Interviewer: Which surface of the target, a YolD-like family protein from Marinococcus, does this minibinder cover?

Target: MNEEQKTIARIIAAEWEKETEDWKQKERLLRKAWAEKHELRLYWKNEENTVVTIGTCTYIDHIKRLIHWKDEQGSYYNVSFEQILSVEKGRGDS

Starting binder: MSKKLKKVIKIAAKIFGKKKLKKFYKFFKKELKKFGWVEEVIEESFINIIYIVQSLPFSATSKVLKAYVKKYIKKVKKLIKKLKQ

Modelled complex:
């Protein structure tokens, strides 16, 4: 009925508002680092483990919802938005 | 279309293009009508998708909006299944 439709719409709206707010902050840091040409420290979930890597984001794919990440060794990763726990400035430069 | 949706589309057309917005809404409405959704709820849901995509700092594009429209429809299907359980 109409109540079911409204309930579904409210659930989706709440989930997306939270996801969007969480992502906005991470995306600002990724784009700032790209513009300023500096490395980041990426905390991300690989299976059950938290992985910490220093590197650069070379592309943000909002359709697939992932980033292209290049670590210090030159290895490339596709890291989904949901895998990203936090993003920090890399080598402690201010 | 309601007055509210027409106003939202007019503003959003500056970013996404009016033709594409109307095309995405027509598709969205067609898909949600399959689940018996009424137009009031369909319109409010589409407006919310527009607001979410507009709020993305560097990614408010028609391609991203299209992807969000499709993702919304998929989520509706998932939740209908879950509520039937």

Designer: Mostly a helical face running from target Q5 through I8, I12 and W16 to R31, plus a neighbouring patch of H62, I63 and R65. All structures and binding changes here are computed, with none measured at the bench.

Interviewer: The first design makes K71->R and I80->V in the binder's fourth helix. K71 rests on target W16 near the like-charged R65, and I80 grazes I8. What happens?

Designer: It is predicted to bind much more tightly and becomes the reference. R71 keeps W16, packs against target R65 and forms a salt bridge with E19, while V80 stays peripheral. Arginine's reach and flat, stackable tip probably help, though neither substitution appears alone.

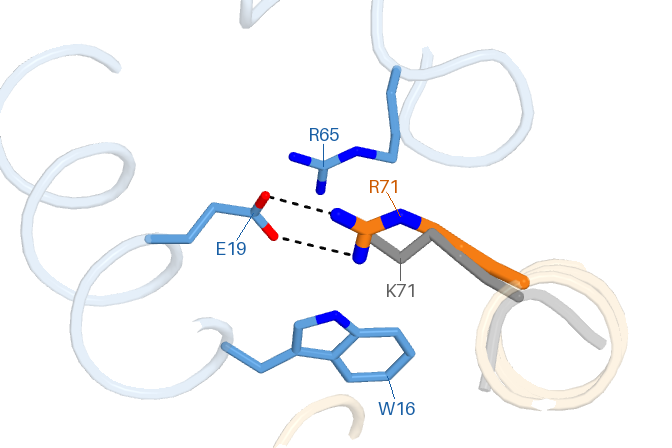
K71->R beside target W16, E19 and R65, with the old side chain gray, the new one orange and target residues blue. The close-ups each come from a single predicted structure, whose polar contacts are dashed; some don't hold up in repeat predictions, and the text doesn't count them.

Interviewer: What about V41->T, F58->R, V64->E and A67->Q? The old residues touch target Q5 and K6, R31, H62, and I63, respectively.

Designer: Predicted affinity decreases sharply. T41 loses K6, and E64 and Q67 hardly reach the target. R58 hydrogen-bonds to H62 but sits near the positive R31. Charge repulsion and lost nonpolar packing may both contribute.

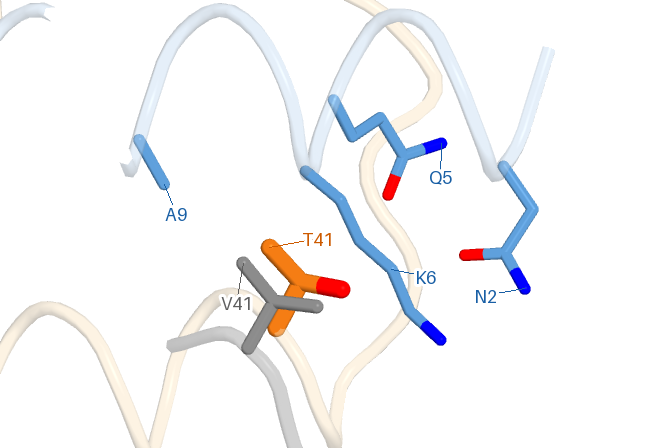
V41->T with target N2, Q5, K6 and A9.

Interviewer: Take S55->Y, F58->M, K63->Q and A67->P. S55 hydrogen-bonds to target K24, F58 lies against R31, and binder K63 and A67 both touch target I63.

Designer: This design is predicted to bind more weakly. Y55 trades the K24 bonds for packing on T20, M58 finds no stable partner, and Q63 keeps its contact. P67 only brushes I63, and proline may also disturb the fourth helix.

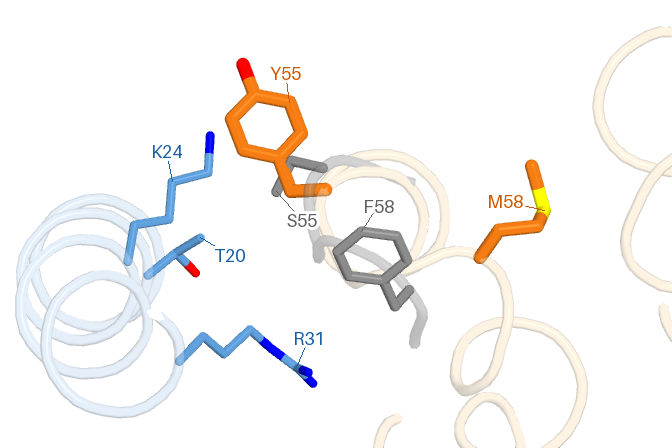
S55->Y and F58->M with target T20, K24 and R31.

Interviewer: And L56->Y with R71->K? Loop residue L56 touches target H62, while R71 contacts W16, R65 and E19.

Designer: There is a large decrease in predicted affinity. Y56 reaches target T20, W23 and K24 as well as H62, but K71 loses the E19 bridge and the packing on R65. That suggests positive charge alone is insufficient at 71, although the bulky tyrosine could share the blame.

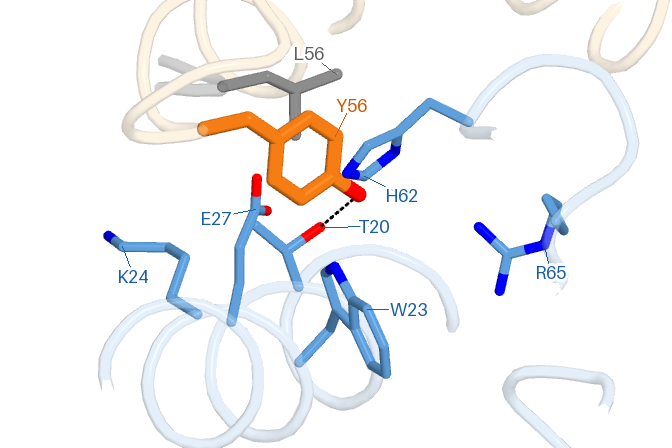
L56->Y with target T20, W23, K24, E27, H62 and R65.

Interviewer: Suppose R71->V comes with I52->D, in the third helix, where isoleucine leans on target W16.

Designer: Predicted affinity decreases. D52 hydrogen-bonds to W16 and pairs with target K24, but V71 cannot bridge to E19. Binder W37 and V38 also lose their hold on Q5. The new polar contacts apparently fail to cover these losses.

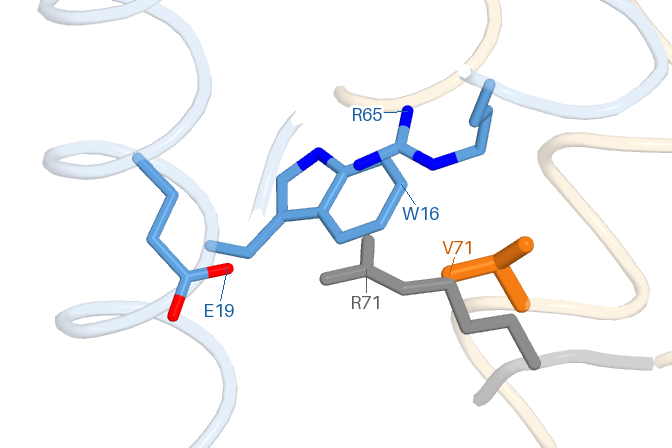
R71->V with target W16, E19 and R65.

Interviewer: How do W37->E, V41->A, N48->H and L79->R fare? W37 covers target Q5, I8 and A9; V41 meets Q5 and K6; N48 skims A13; and L79 sits on I8, I11 and I12.

Designer: The design is predicted to bind far more weakly. E37 and A41 scarcely make contact, and H48 touches target E17. R79 gives up I11 and pairs with E15, which binder K75 releases. Stripping nonpolar cover from the target's helix is the likely cost.

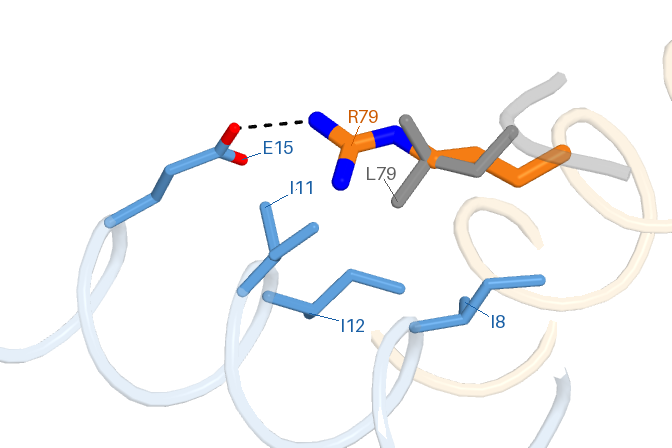
L79->R with target I8, I11, I12 and E15.

Interviewer: What if R71->V is paired with Y72->F? Y72 packs against target I12 and W16.

Designer: Predicted affinity decreases steeply. F72 retains both contacts, whereas V71 keeps only W16. Losing the arginine's E19 and R65 contacts is the visible explanation, but the missing tyrosine hydroxyl could matter too.

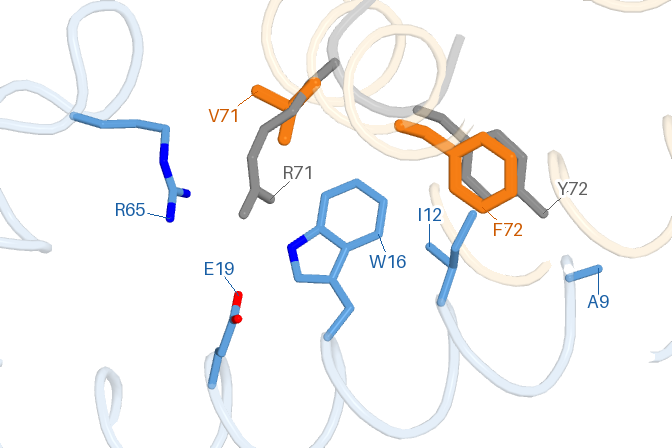
R71->V and Y72->F with target A9, I12, W16, E19 and R65.

Interviewer: In the binder's loop, consider P57->R and F58->Y. The proline lightly touches target E27 and R31, and the phenylalanine rests on R31.

Designer: Predicted affinity is about the same, so the reference stays. R57 has no lasting contact, and Y58 packs much as phenylalanine does. Binder S59 gains hydrogen bonds to E27 and R31, perhaps offset by contacts lost at K6 and K24.

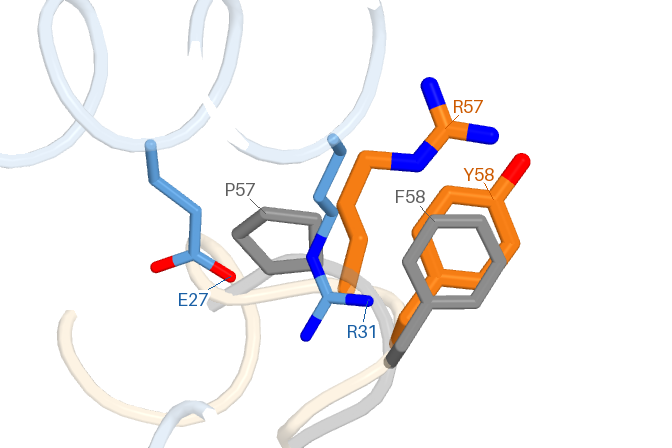
F58->Y and P57->R with target E27 and R31.

Interviewer: Then come N48->V, I52->T, F58->V and K75->Q. N48 skims target A13, I52 touches W16, F58 touches R31, and K75 lies on I12 while pairing with E15.

Designer: This one is predicted to bind more tightly, and all four substitutions enter the reference. V48 packs on A13, T52 keeps W16, and V58 turns to H62. Q75 keeps I12 and exchanges the salt bridge for packing and a hydrogen bond with W16, which binder I49 now touches too. Closer enclosure of that tryptophan plausibly helps, but the credit cannot be divided.

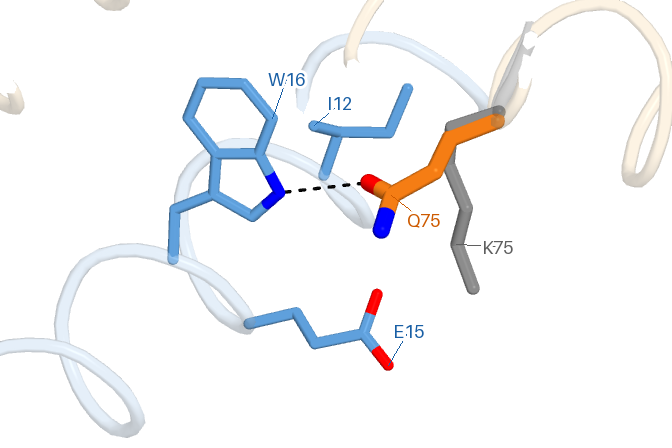
K75->Q with target I12, E15 and W16.

Interviewer: Near the binder's C-terminus, L83 touches target E4 and I8, and K84 has no regular partner. What do L83->F and K84->R do?

Designer: They leave predicted affinity essentially unchanged and are not kept. F83 adds target T7 and I11, and R84 forms a salt bridge with E4. These contacts may be too exposed to add much.

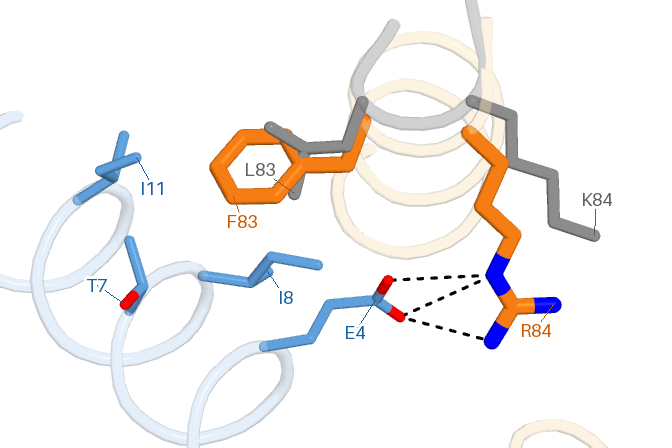
L83->F and K84->R with target E4, T7, I8 and I11.

Interviewer: How about T52->F, V58->F, Q75->K and V80->I? T52 and Q75 both contact target W16, V58 meets H62, and V80 grazes I8.

Designer: The design is predicted to bind much more weakly. F52 touches W16 and T20, F58 returns to R31, and I80 remains marginal. K75 regains E15 but abandons W16, and binder Y68 stops packing on R65. Undoing the earlier arrangement may hurt, as may crowding at 52.

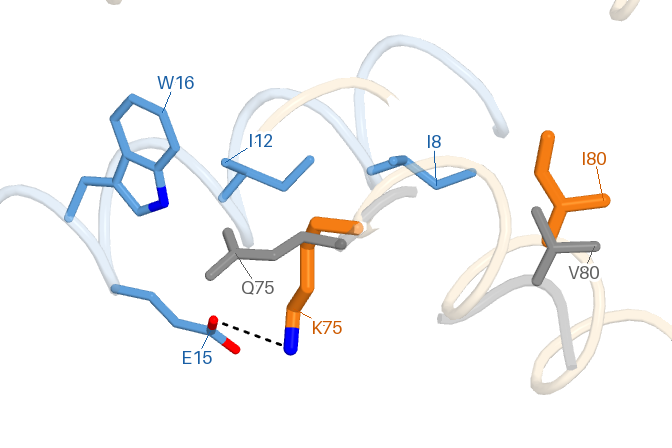
Q75->K and V80->I with target I8, I12, E15 and W16.

Interviewer: Another design has W37->N, T52->I, V58->N and Y68->Q. W37 covers target Q5, I8 and A9, T52 touches W16, and V58 touches H62. Y68 packs on W16 and R65, hydrogen-bonding to the latter.

Designer: Predicted affinity decreases greatly, and the binder cannot be placed reliably enough to describe contacts. Isoleucine at 52 is tolerated in earlier references, so suspicion falls mainly on losing two aromatic rings.

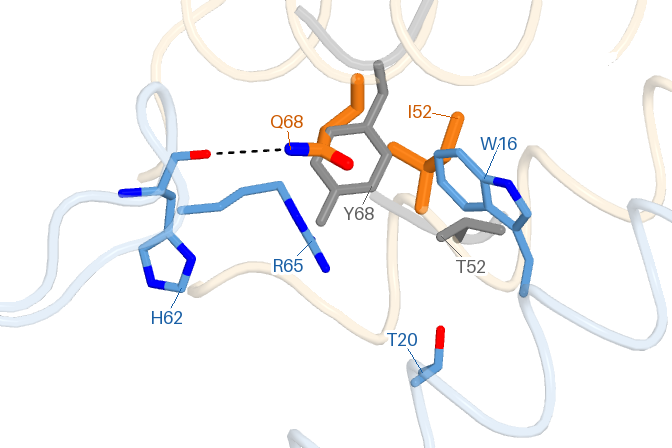
Y68->Q and T52->I with target W16, T20, H62 and R65.

Interviewer: What of S55->K with L83->F? The backbone of S55 hydrogen-bonds to target K24, and L83 meets E4 and I8.

Designer: Predicted affinity hardly moves, and the reference stands. K55 only grazes T20 and K24, while F83 adds T7. Both designs with F83 come out level, suggesting that its extra bulk offers little.

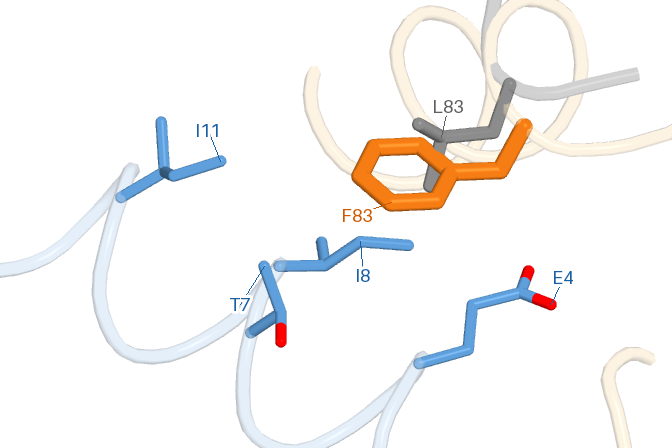
L83->F with target E4, T7, I8 and I11.

Interviewer: Consider V38->A, I49->L, A67->V and Y68->F. V38's backbone bonds to target Q5, I49 touches W16, A67 touches I63, and Y68 engages W16 and R65.

Designer: It is predicted to bind more weakly. A38 and L49 preserve their contacts and V67 adds R65, but F68 loses both packing and its hydrogen bond there. The missing hydroxyl is a plausible cause, though binder V64 also slips off H62.

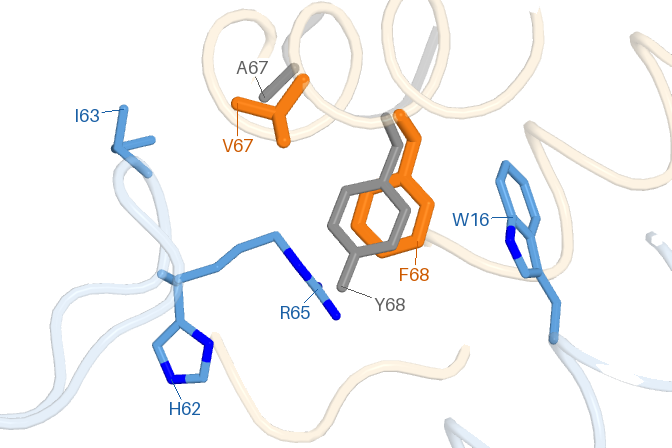
Y68->F and A67->V with target W16, H62, I63 and R65.

Interviewer: And V38->I with R71->E? V38 has that Q5 bond, and in this reference R71 packs on target W16 and R65 while bridging to both E19 and E82.

Designer: Predicted affinity decreases. I38 keeps the bond and adds target N2. E71 pairs with R65, but forfeits both earlier bridges and approaches the negative E82. The site seems to suit a side chain that serves the two glutamates.

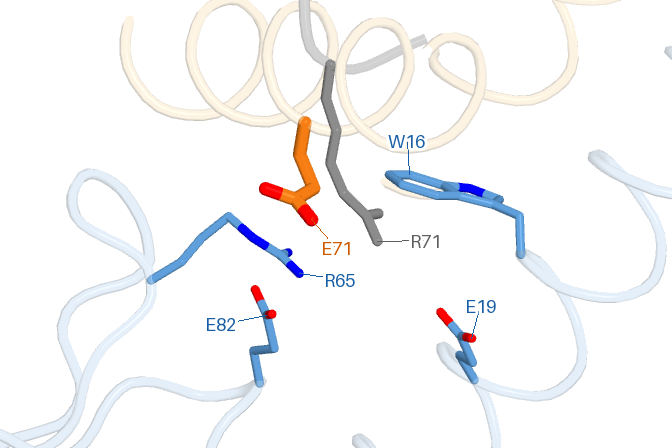
R71->E with target W16, E19, R65 and E82.

Interviewer: What follows from I49->T, Q54->L, V64->L and K66->L? I49 touches target W16 and V64 touches H62; the other two make no consistent contact.

Designer: There is no clear change in predicted affinity, so none is adopted. T49 still meets W16, and L54 and L66 remain unengaged. L64 adds target I63 as binder A67 loses it, possibly an even trade.

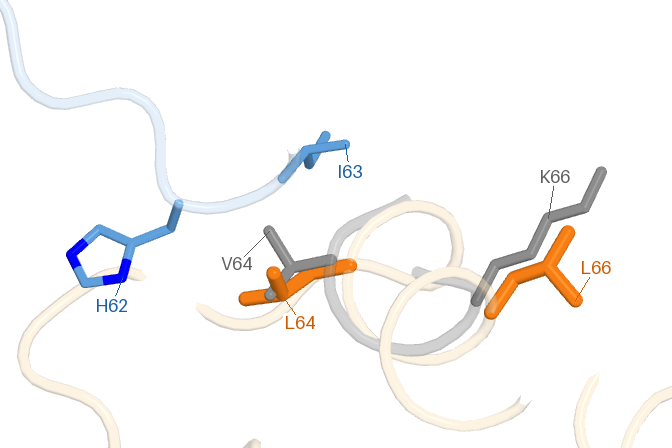
V64->L and K66->L with target H62 and I63.

Interviewer: Take P57->Q, A67->F, R71->Y and Y72->V. P57 touches target E27, A67 touches I63, R71 holds W16, R65 and the two glutamates, and Y72 covers I12 and W16.

Designer: This design is predicted to bind far more weakly, with no trustworthy docked position. Removing the arginine and the ring at 72 probably undermines the centre of the interface, though no contacts are available to confirm it.

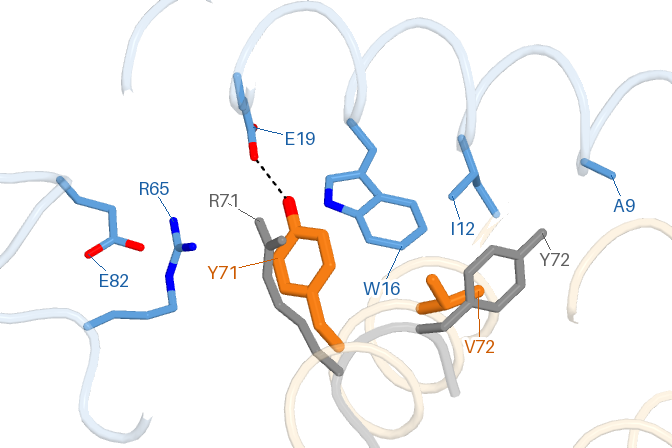
R71->Y and Y72->V with target A9, I12, W16, E19, R65 and E82.

Interviewer: Which design is best overall?

Designer: The reference carrying N48->V, I52->T, F58->V, K71->R, K75->Q and I80->V. It is predicted to bind much more tightly than the starting binder, with a confidently modelled interface.

Final binder: MSKKLKKVIKIAAKIFGKKKLKKFYKFFKKELKKFGWVEEVIEESFIVIIYTVQSLPVSATSKVLKAYVKRYIKQVKKLVKKLKQ

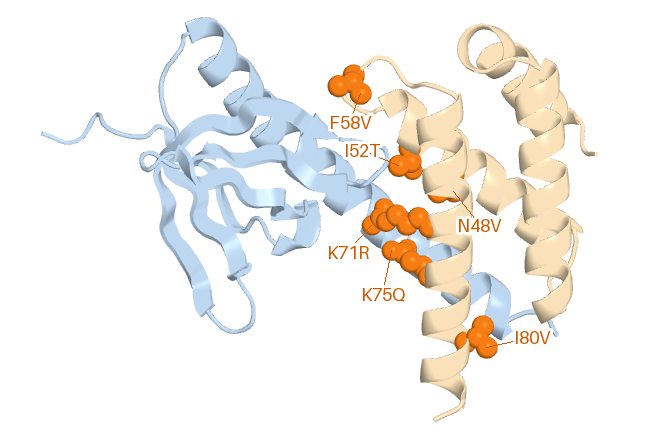
The whole final complex, target pale blue and binder pale orange, with side chains that differ from the start as orange spheres.

Interviewer: So what does this target want from a binder?

Designer: The predictions favor surrounding target W16 with modest side chains at binder 49 and 52, tyrosines at 68 and 72, and glutamine at 75. Arginine at 71 has the most consistent support: it reaches target E19 and E82, and every design replacing it has lower predicted affinity, albeit always alongside other substitutions. Y68 also offers a hydroxyl to target R65.

Along the target's helix from Q5 to A13, they favor nonpolar cover from binder W37, V41, V48 and L79. Against target H62 and I63, they favor compact nonpolar residues at binder 56, 58, 64 and 67. They argue against putting charges into these packing positions, removing the aromatic rings at 37, 68 and 72, or placing proline in the fourth helix. Extra contacts at the rim, as at binder 83 and 84, bring no predicted gain.